# A helical minibinder against a metallopeptidase domain

A tryptophan, set among phenylalanines and aliphatic side chains, was the most distinctive residue of the site examined on the target, a polyvalent protein metallopeptidase domain-containing protein. Charged and polar residues bordered this largely helical surface, and a 65-residue minibinder lay against it through its first and third helices. All structures and outcomes described here were computed rather than measured, and real binding may differ.

Target sequence: MRSATFCETCSRFCAEAFFAKTGISVRHGGDRAFYAPGPDFVQMPAFEVFRDAQSYYATLSHEATHWTEPKSRLDRSFDQKRFGDDGYAREELVAELGAAFLCADLGLMLSERTDHSDYIGFWLKVLKEDKRAIFSAAAHAQRAVDYLESAVDRDSVHA

Starting binder sequence: ESEEILRMMKNLTYAFLEVMKEEGLLKDKEEYRRFREAVDRAKSEVEAERVFVAAMRRLVRALEQ

Co-folded model of the target and the binder:
């Protein structure tokens, strides 16, 4: 078996290369990370503000999941007419799961965050209150990760 | 604090596995046992989170069948 250990020891650099190939327009500045659907860019605080590269790329994975939402990509429609106020919460759930799935693929760890208990508490509340929301969100999150990974593969071909 | 975070992550993962079992989304008792044993063996939050993520990806495969 060929071990991926040698690549795994440099997973930070693999994450950098991965996101460079996705085609996401990333801007740096401010104190908040977000995806802006209209102008179609992701905002990240400066790399140096993060505790480490893993936190930076975990946050970027969350925003990259949102980047797949528009009609031009996956067209996730959690609009208020169908889901009411839960639409925004469902998209955030998708982003949290997409970050978890993509970080696992890239060899990154989400548990290095200072808000670990808040993260876990959030999930426990979802399980208690609307466990089936996780089923839908997990499916959407996997599709988002597949889309991002396919974009990277297509970029390699277009190069 | 890290021991408490690990315990919390394991509890989350166990709760998720129970939901999958209740909804018939696991292949059989052996698959459920294998996931539970993986959670039991986790010695860090990272290891436990990996099991949680794997279980969620198993969920996706079950929903596509």
């Amino acid at each position: 078996m060929r071990s991926a250990t040698f690549c795994e020891t440099c997973s930070r650099f693999c994450a950098e290369a991965f996101f460079a190939k996705t085609g996401i327009s990333v801007r740096h500045g401010g104190d908040r990370a977000f995806y802006a659907p209209g102008p179609d860019f992701v905002q990240m605080p400066a790399f140096e503000v993060f505790r480490d590269a893993q936190s930076y790329y975990a946050t970027l994975s969350h925003e990259a999941t949102h980047w797949t939402e528009p009609k031009s990509r996956l067209d996730r429609s959690f609009d208020q007419k169908r889901f009411g106020d839960d639409g925004y919460a469902r998209e955030e759930l998708v982003a949290e799961l997409g970050a978890a799935f993509l970080c696992a693929d890239l060899g990154l760890m989400l548990s290095e965050r200072t808000d670990h208990s808040d993260y876990i508490g959030f999930w426990l509340k979802v399980l208690k209150e609307d466990k089936r929301a996780i089923f839908s969100a997990a499916a959407h999150a996997q599709r988002a990760v597949d889309y991002l990974e396919s974009a990277v593969d297509r970029d390699s071909v277009h190069a | 604090e890290s021991e408490e975070i690990l315990r919390m992550m394991k509890n989350l993962t166990y709760a998720f596995l129970e939901v999958m079992k209740e909804e018939g989304l696991l292949k059989d008792k052996e698959e459920y046992r294998r996931f539970r044993e993986a959670v039991d063996r986790a010695k860090s939050e990272v290891e436990a989170e990996r099991v949680f993520v794997a279980a969620m990806r198993r969920l996706v495969r079950a929903l596509e069948q």

Each mutant was made from the template, meaning the best design up to that point. Changes were confined to the binder, and every residue numbered above 65 belongs to the target.

## The polar border and the hydrophobic centre

Predicted affinity for the target fell sharply when Arg57 was changed to Ala, with the starting template as reference. From the third helix, the arginine had rested against target Phe101, formed a salt bridge with Asp105 and hydrogen-bonded to Gln142. A methyl group can supply neither that reach nor that charge, which probably explains why the mutant could not be placed reliably on the target.

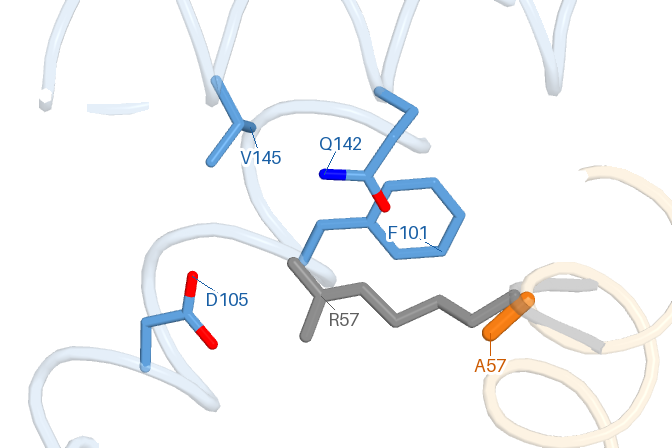
Arg57 to Ala beside target Phe101, Asp105 and Gln142, with the old side chain in gray, the new one in orange and target residues in blue. These views use one predicted model apiece and draw its polar contacts as dashes; the description keeps to bonds found in a majority of the models.

The mutant combining Met8 to Ser and Glu22 to Lys, set against the template, was a weaker predicted binder. In the first helix, Ser8 still touched target Ile120 but no longer reached Ser117. Lys22 gave up the salt bridge to Lys131 and put a like charge in its vicinity. Either change could have been responsible.

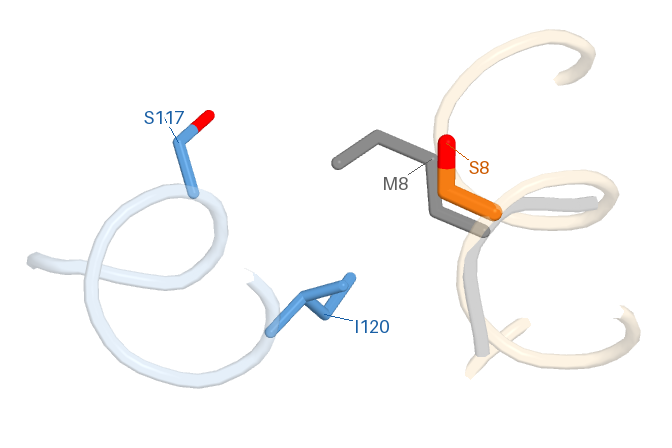
Met8 to Ser, with target Ser117 and Ile120.

Relative to the template, changing Leu12 to Gly, Glu45 to Lys and Glu49 to Arg made the modelled interaction weaker. Leu12 had nestled among target Ile120, Trp123 and Leu124, whereas glycine only grazed Leu124 and Leu127. In the third helix, Lys45 lay against Glu112 instead of hydrogen-bonding to His116. Arg49 gained a salt bridge to Glu96 and its own hydrogen bond to His116, but these apparently did not offset the losses.

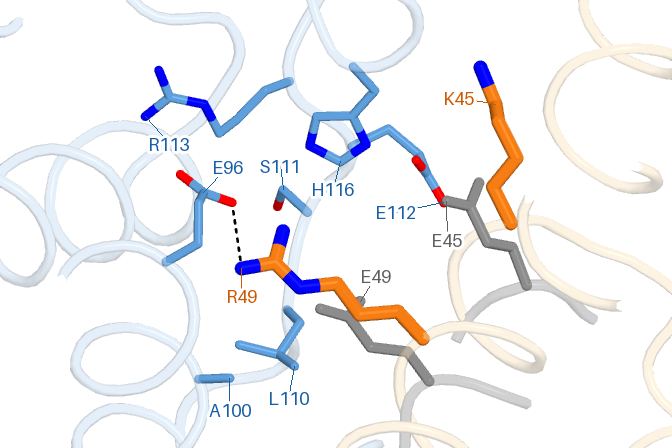
Glu49 to Arg and Glu45 to Lys, with target Glu96, Leu110, Glu112 and His116.

For the mutant carrying Leu25 to Phe and Val60 to Met, the computed result was a loss of binding relative to the template. Leu25, in the loop after the first helix, had touched target Phe135, and Val60 in the third had met Ala138 and Gln142. The larger replacements may have crowded this end of the site, although no dependable bound structure was available to show it.

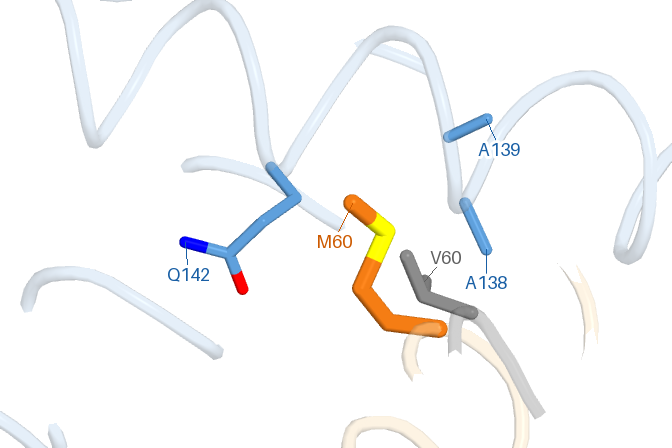
Val60 to Met, with target Ala138, Ala139 and Gln142.

## Along the third helix

By the model's reckoning, the Val46 to Leu mutant was about as good a binder as the template. Leucine kept the contact with Met109 in a target loop and dropped that with Ser111, suggesting some tolerance at this edge. The change was not carried forward.

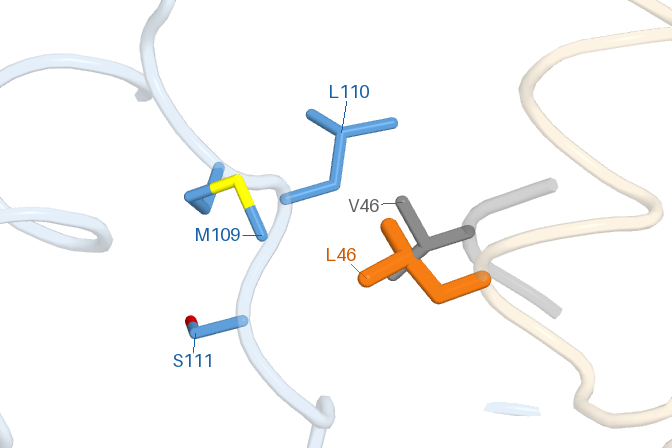
Val46 to Leu, with target Met109, Leu110 and Ser111.

Changing Arg57 to Val amounted to a large setback in predicted binding, and left the binder's position on the target uncertain. Valine offers more hydrophobic surface than alanine, but is equally unable to pair with target Asp105 or hydrogen-bond to Gln142. Together, the two mutants suggested that arginine's length and polar tip mattered.

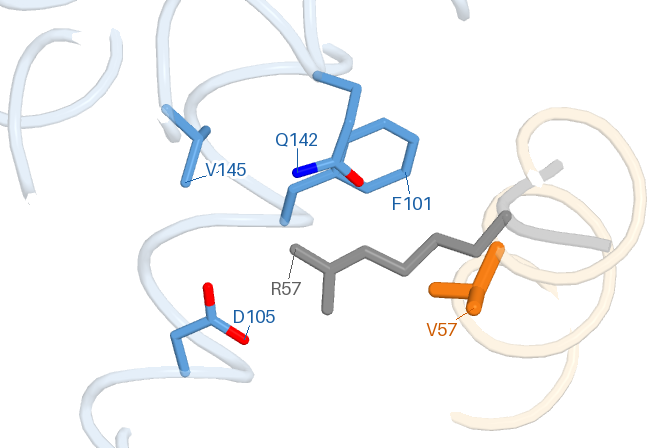
Arg57 to Val, with target Phe101, Asp105 and Gln142.

Following the changes Arg50 to Met, Phe52 to Leu and Val53 to Asp, expected affinity dropped far below that of the template. No convincing complex emerged. Arg50 had scarcely reached target Met109, but Phe52 had leaned on Trp123, and Val53 on Ala100 and Phe101. Burying a carboxylate against that nonpolar patch was a plausible cause, though its effect was not isolated.

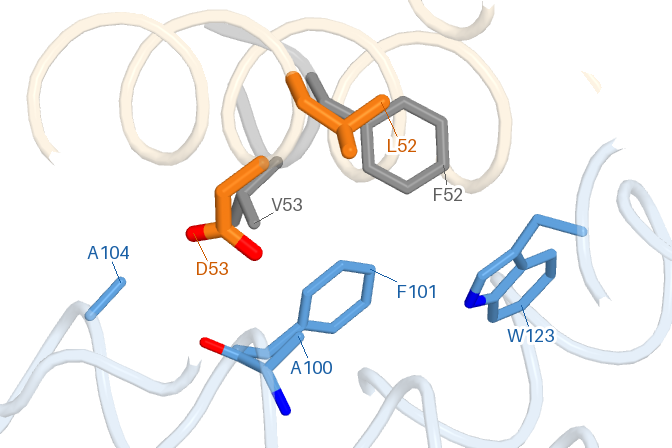
Val53 to Asp and Phe52 to Leu, laid onto the template's pose, with target Ala100, Phe101 and Trp123.

The mutant with Val19 to Trp, Val53 to Trp and Arg57 to Met was predicted to be a much weaker binder than the template. It too lacked a well-defined placement. Val19, in the first helix, had sat against target Lys131 and Phe135, and tryptophan may have been too bulky there or at position 53. Losing the salt bridge from Arg57 could also have accounted for much of the decline.

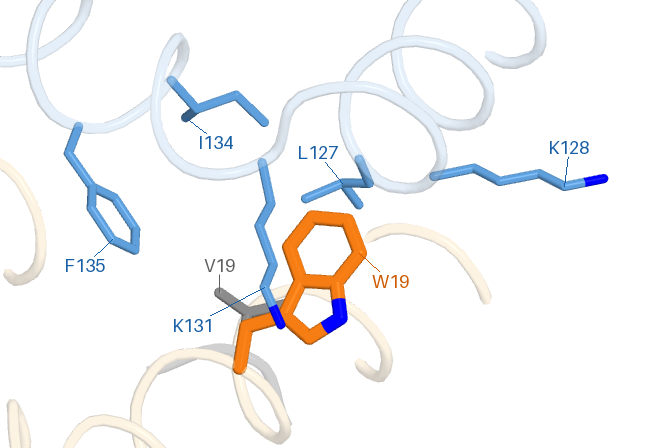
Val19 to Trp, laid onto the template's pose, with target Leu127, Lys131 and Phe135.

Compared with the template, Val46 to Glu together with Glu49 to His made the predicted interaction stronger. Glu46 remained against target Met109. His49 preserved the contact with Leu110 and also engaged Tyr119, through both packing and a hydrogen bond, a dual role that suits an imidazole ring. This seemed the likelier source of the gain, although neither change was tested alone. The mutant became the template.

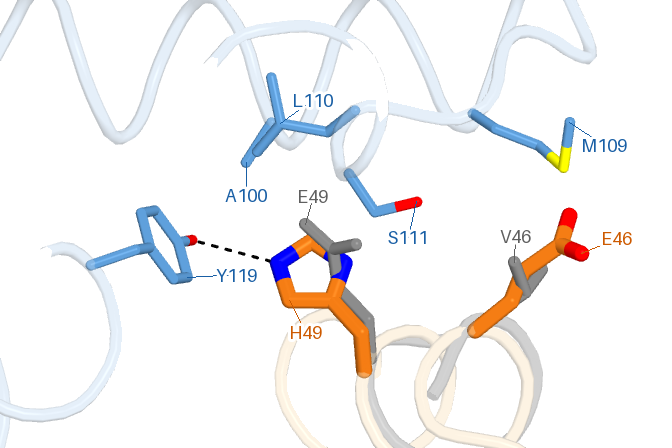
Glu49 to His and Val46 to Glu, with target Met109, Leu110 and Tyr119.

## Around target Tyr119 and Trp123

When Phe52 was changed to Glu, the result was a loss of modelled binding against the new template. Glutamate abandoned target Trp123 and only brushed Leu97, while binder His49 lost its hold on Tyr119. A charged group was presumably a poor substitute for a ring beside the target's indole.

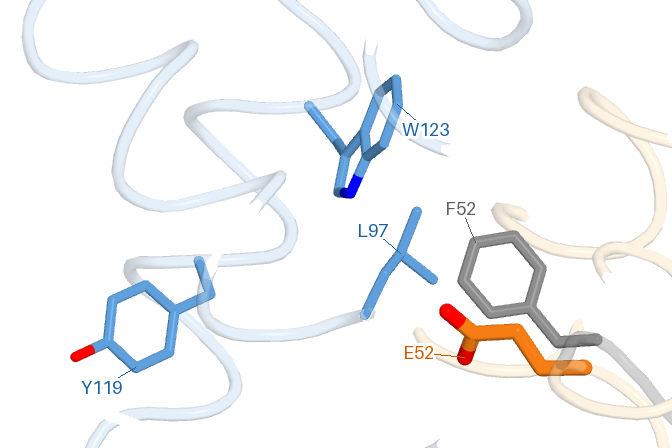
Phe52 to Glu, with target Leu97, Tyr119 and Trp123.

The model rated the mutant combining Phe52 to Tyr and Met56 to Ile a weaker binder than the template. Tyr52 hydrogen-bonded to target Tyr119 instead of lying against Trp123, and binder His49 parted from Tyr119. Ile56 retained Leu97 and Phe101 but also lost Trp123. The new hydrogen bond thus appeared merely to replace an existing one, while nonpolar contacts were rearranged.

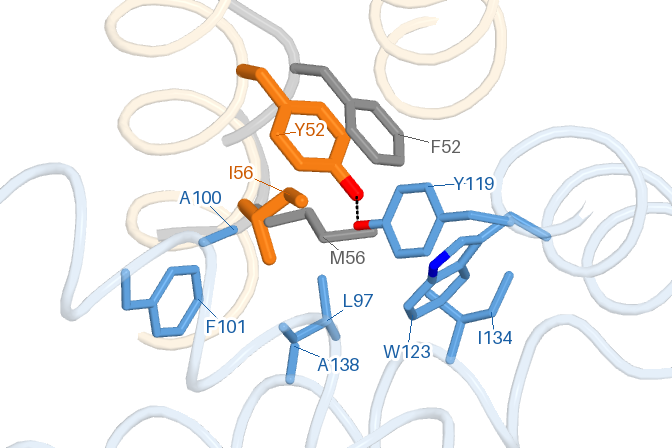
Met56 to Ile and Phe52 to Tyr, with target Leu97, Phe101, Tyr119 and Trp123.

Changing Phe52 to Trp brought an improvement in predicted binding. The new indole stayed against target Trp123, while binder Met56 shifted from Trp123 to Ile134 and Glu23 from Phe135 to Lys131. A broader, mostly nonpolar ring probably filled this space better, preserving the aromatic contact that glutamate and tyrosine had given up. Trp52 was kept in the template.

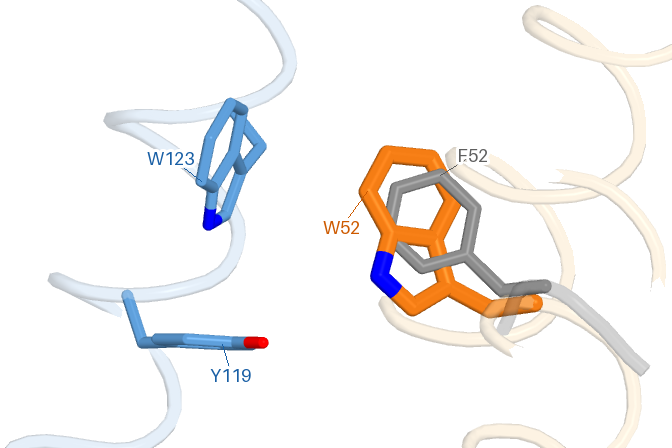
Phe52 to Trp, with target Tyr119 and Trp123.

With Met8 changed to Glu, Val53 to Ile and Leu59 to Ala, computed affinity rose above that of the template. Glu8 hydrogen-bonded to target Ser117 while still touching Ile120. Ile53 brought slightly more hydrocarbon to Ala100 and Phe101. Ala59 remained against Phe135, which binder Phe16 and Val19 now also reached, perhaps because there was more room. The gain could not be assigned to any one change, and all three were carried forward.

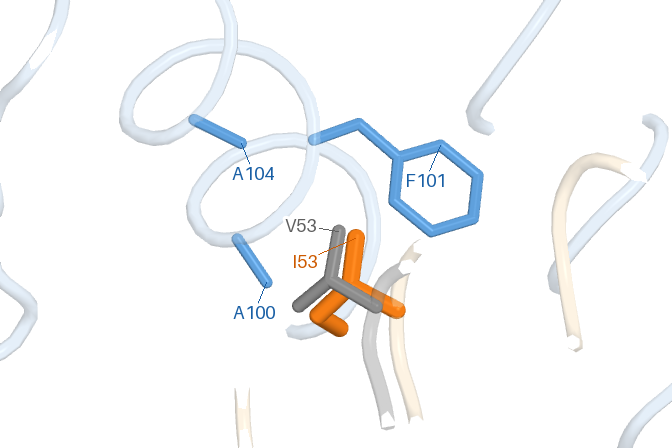
Val53 to Ile, with target Ala100, Phe101 and Ala104.

## The face of the first helix

Relative to this template, Ile5 to Arg weakened the predicted interaction. Isoleucine had covered target His116 and Ser117, whereas arginine met only His116, and the hydrogen bond from binder Glu8 to Ser117 disappeared. Lying about one helical turn away, the arginine may have drawn Glu8 from its partner.

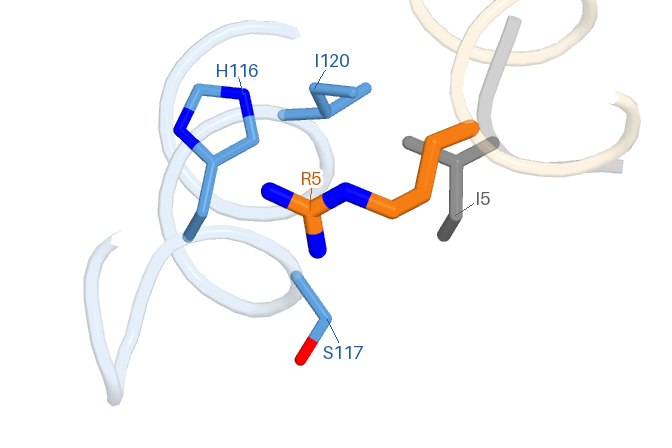
Ile5 to Arg, with target His116, Ser117 and Ile120.

For Phe16 to Met, the calculation returned a loss of binding compared with the template. The ring had spanned target Leu127, Ile134 and Phe135, but methionine kept only Phe135, and binder Trp52 lost a contact with Tyr119. Binder Met20 now touched Phe135, and Glu46 hydrogen-bonded to the backbone of Leu110 and Ser111, yet these additions seemingly could not replace the ring's broad coverage.

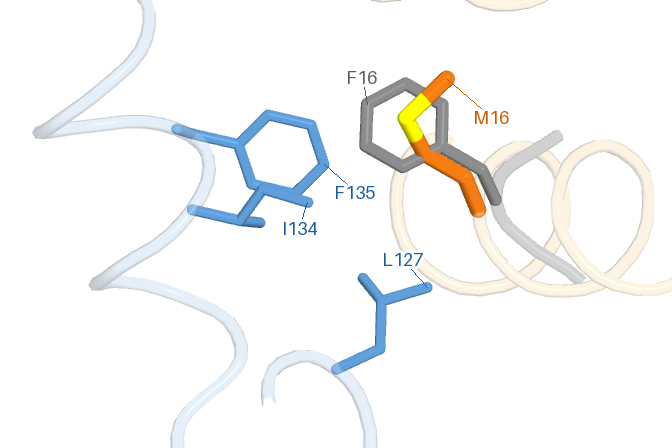
Phe16 to Met, with target Leu127, Ile134 and Phe135.

In the model's estimate, the mutant pairing Ile5 to Arg with Val39 to Thr was a far weaker binder than the template. As with Arg5 alone, positions 5 and 8 lost their contacts with target Ser117. Position 39, in the second helix, had no persistent contact with the target as either residue, so the contacts did not explain the steeper decline. Threonine may have disturbed the binder's own fold.

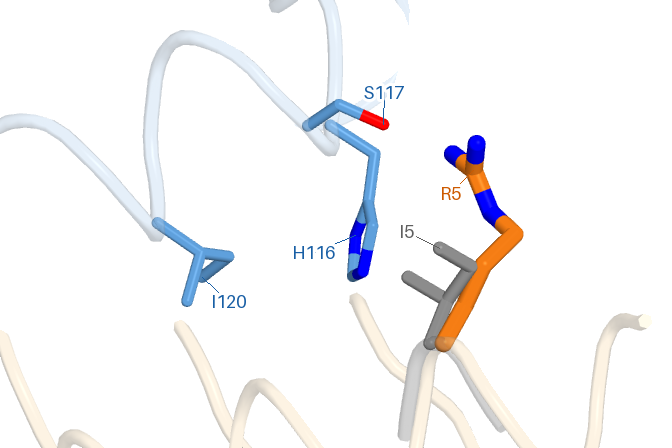
Ile5 to Arg in the double mutant, with target His116, Ser117 and Ile120.

## The interface as a whole

The best design carried Met8 to Glu, Val46 to Glu, Glu49 to His, Phe52 to Trp, Val53 to Ile and Leu59 to Ala. It was predicted to bind far better than the starting design, and its interface was modelled with confidence.

Final binder sequence: ESEEILREMKNLTYAFLEVMKEEGLLKDKEEYRRFREAVDRAKSEEEAHRVWIAAMRRAVRALEQ

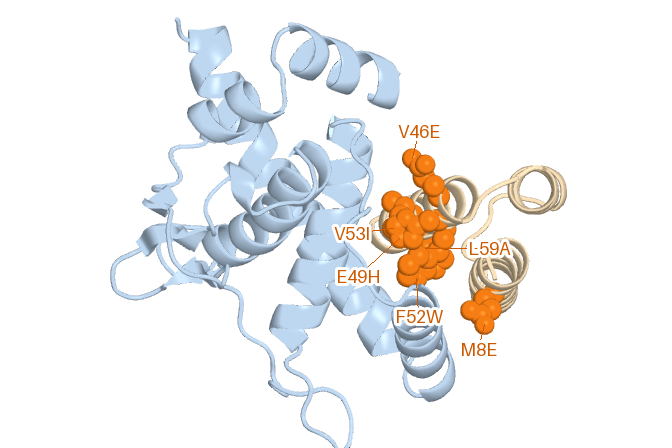
The final complex, with the target in pale blue, the binder in pale orange and side chains that differ from the start as orange spheres.

The predictions favored a binder with a continuous hydrophobic face and well-placed polar groups around it. At the centre, this meant a large aromatic at position 52, preferably tryptophan, against target Trp123, with a branched aliphatic residue at 53 and methionine at 56 beside Phe101. On the first helix, Ile5 and Phe16 were preferred to the replacements tried, and Leu12 covered the nonpolar stretch between them. At the border, the clearest preference was for Arg57 opposite target Asp105 and Gln142. His49 facing Tyr119 and Glu8 facing Ser117 were supported only in combination with other changes, as was the small side chain at 59, while position 46 was tolerant.

The predictions disfavored short nonpolar residues at 57, a carboxylate at 52, arginine at 5 and loss of the ring at 16. Less directly, the combined mutants argued against charge or great bulk at 53, glycine at 12, threonine at 39 and larger side chains at 19, 25 and 60.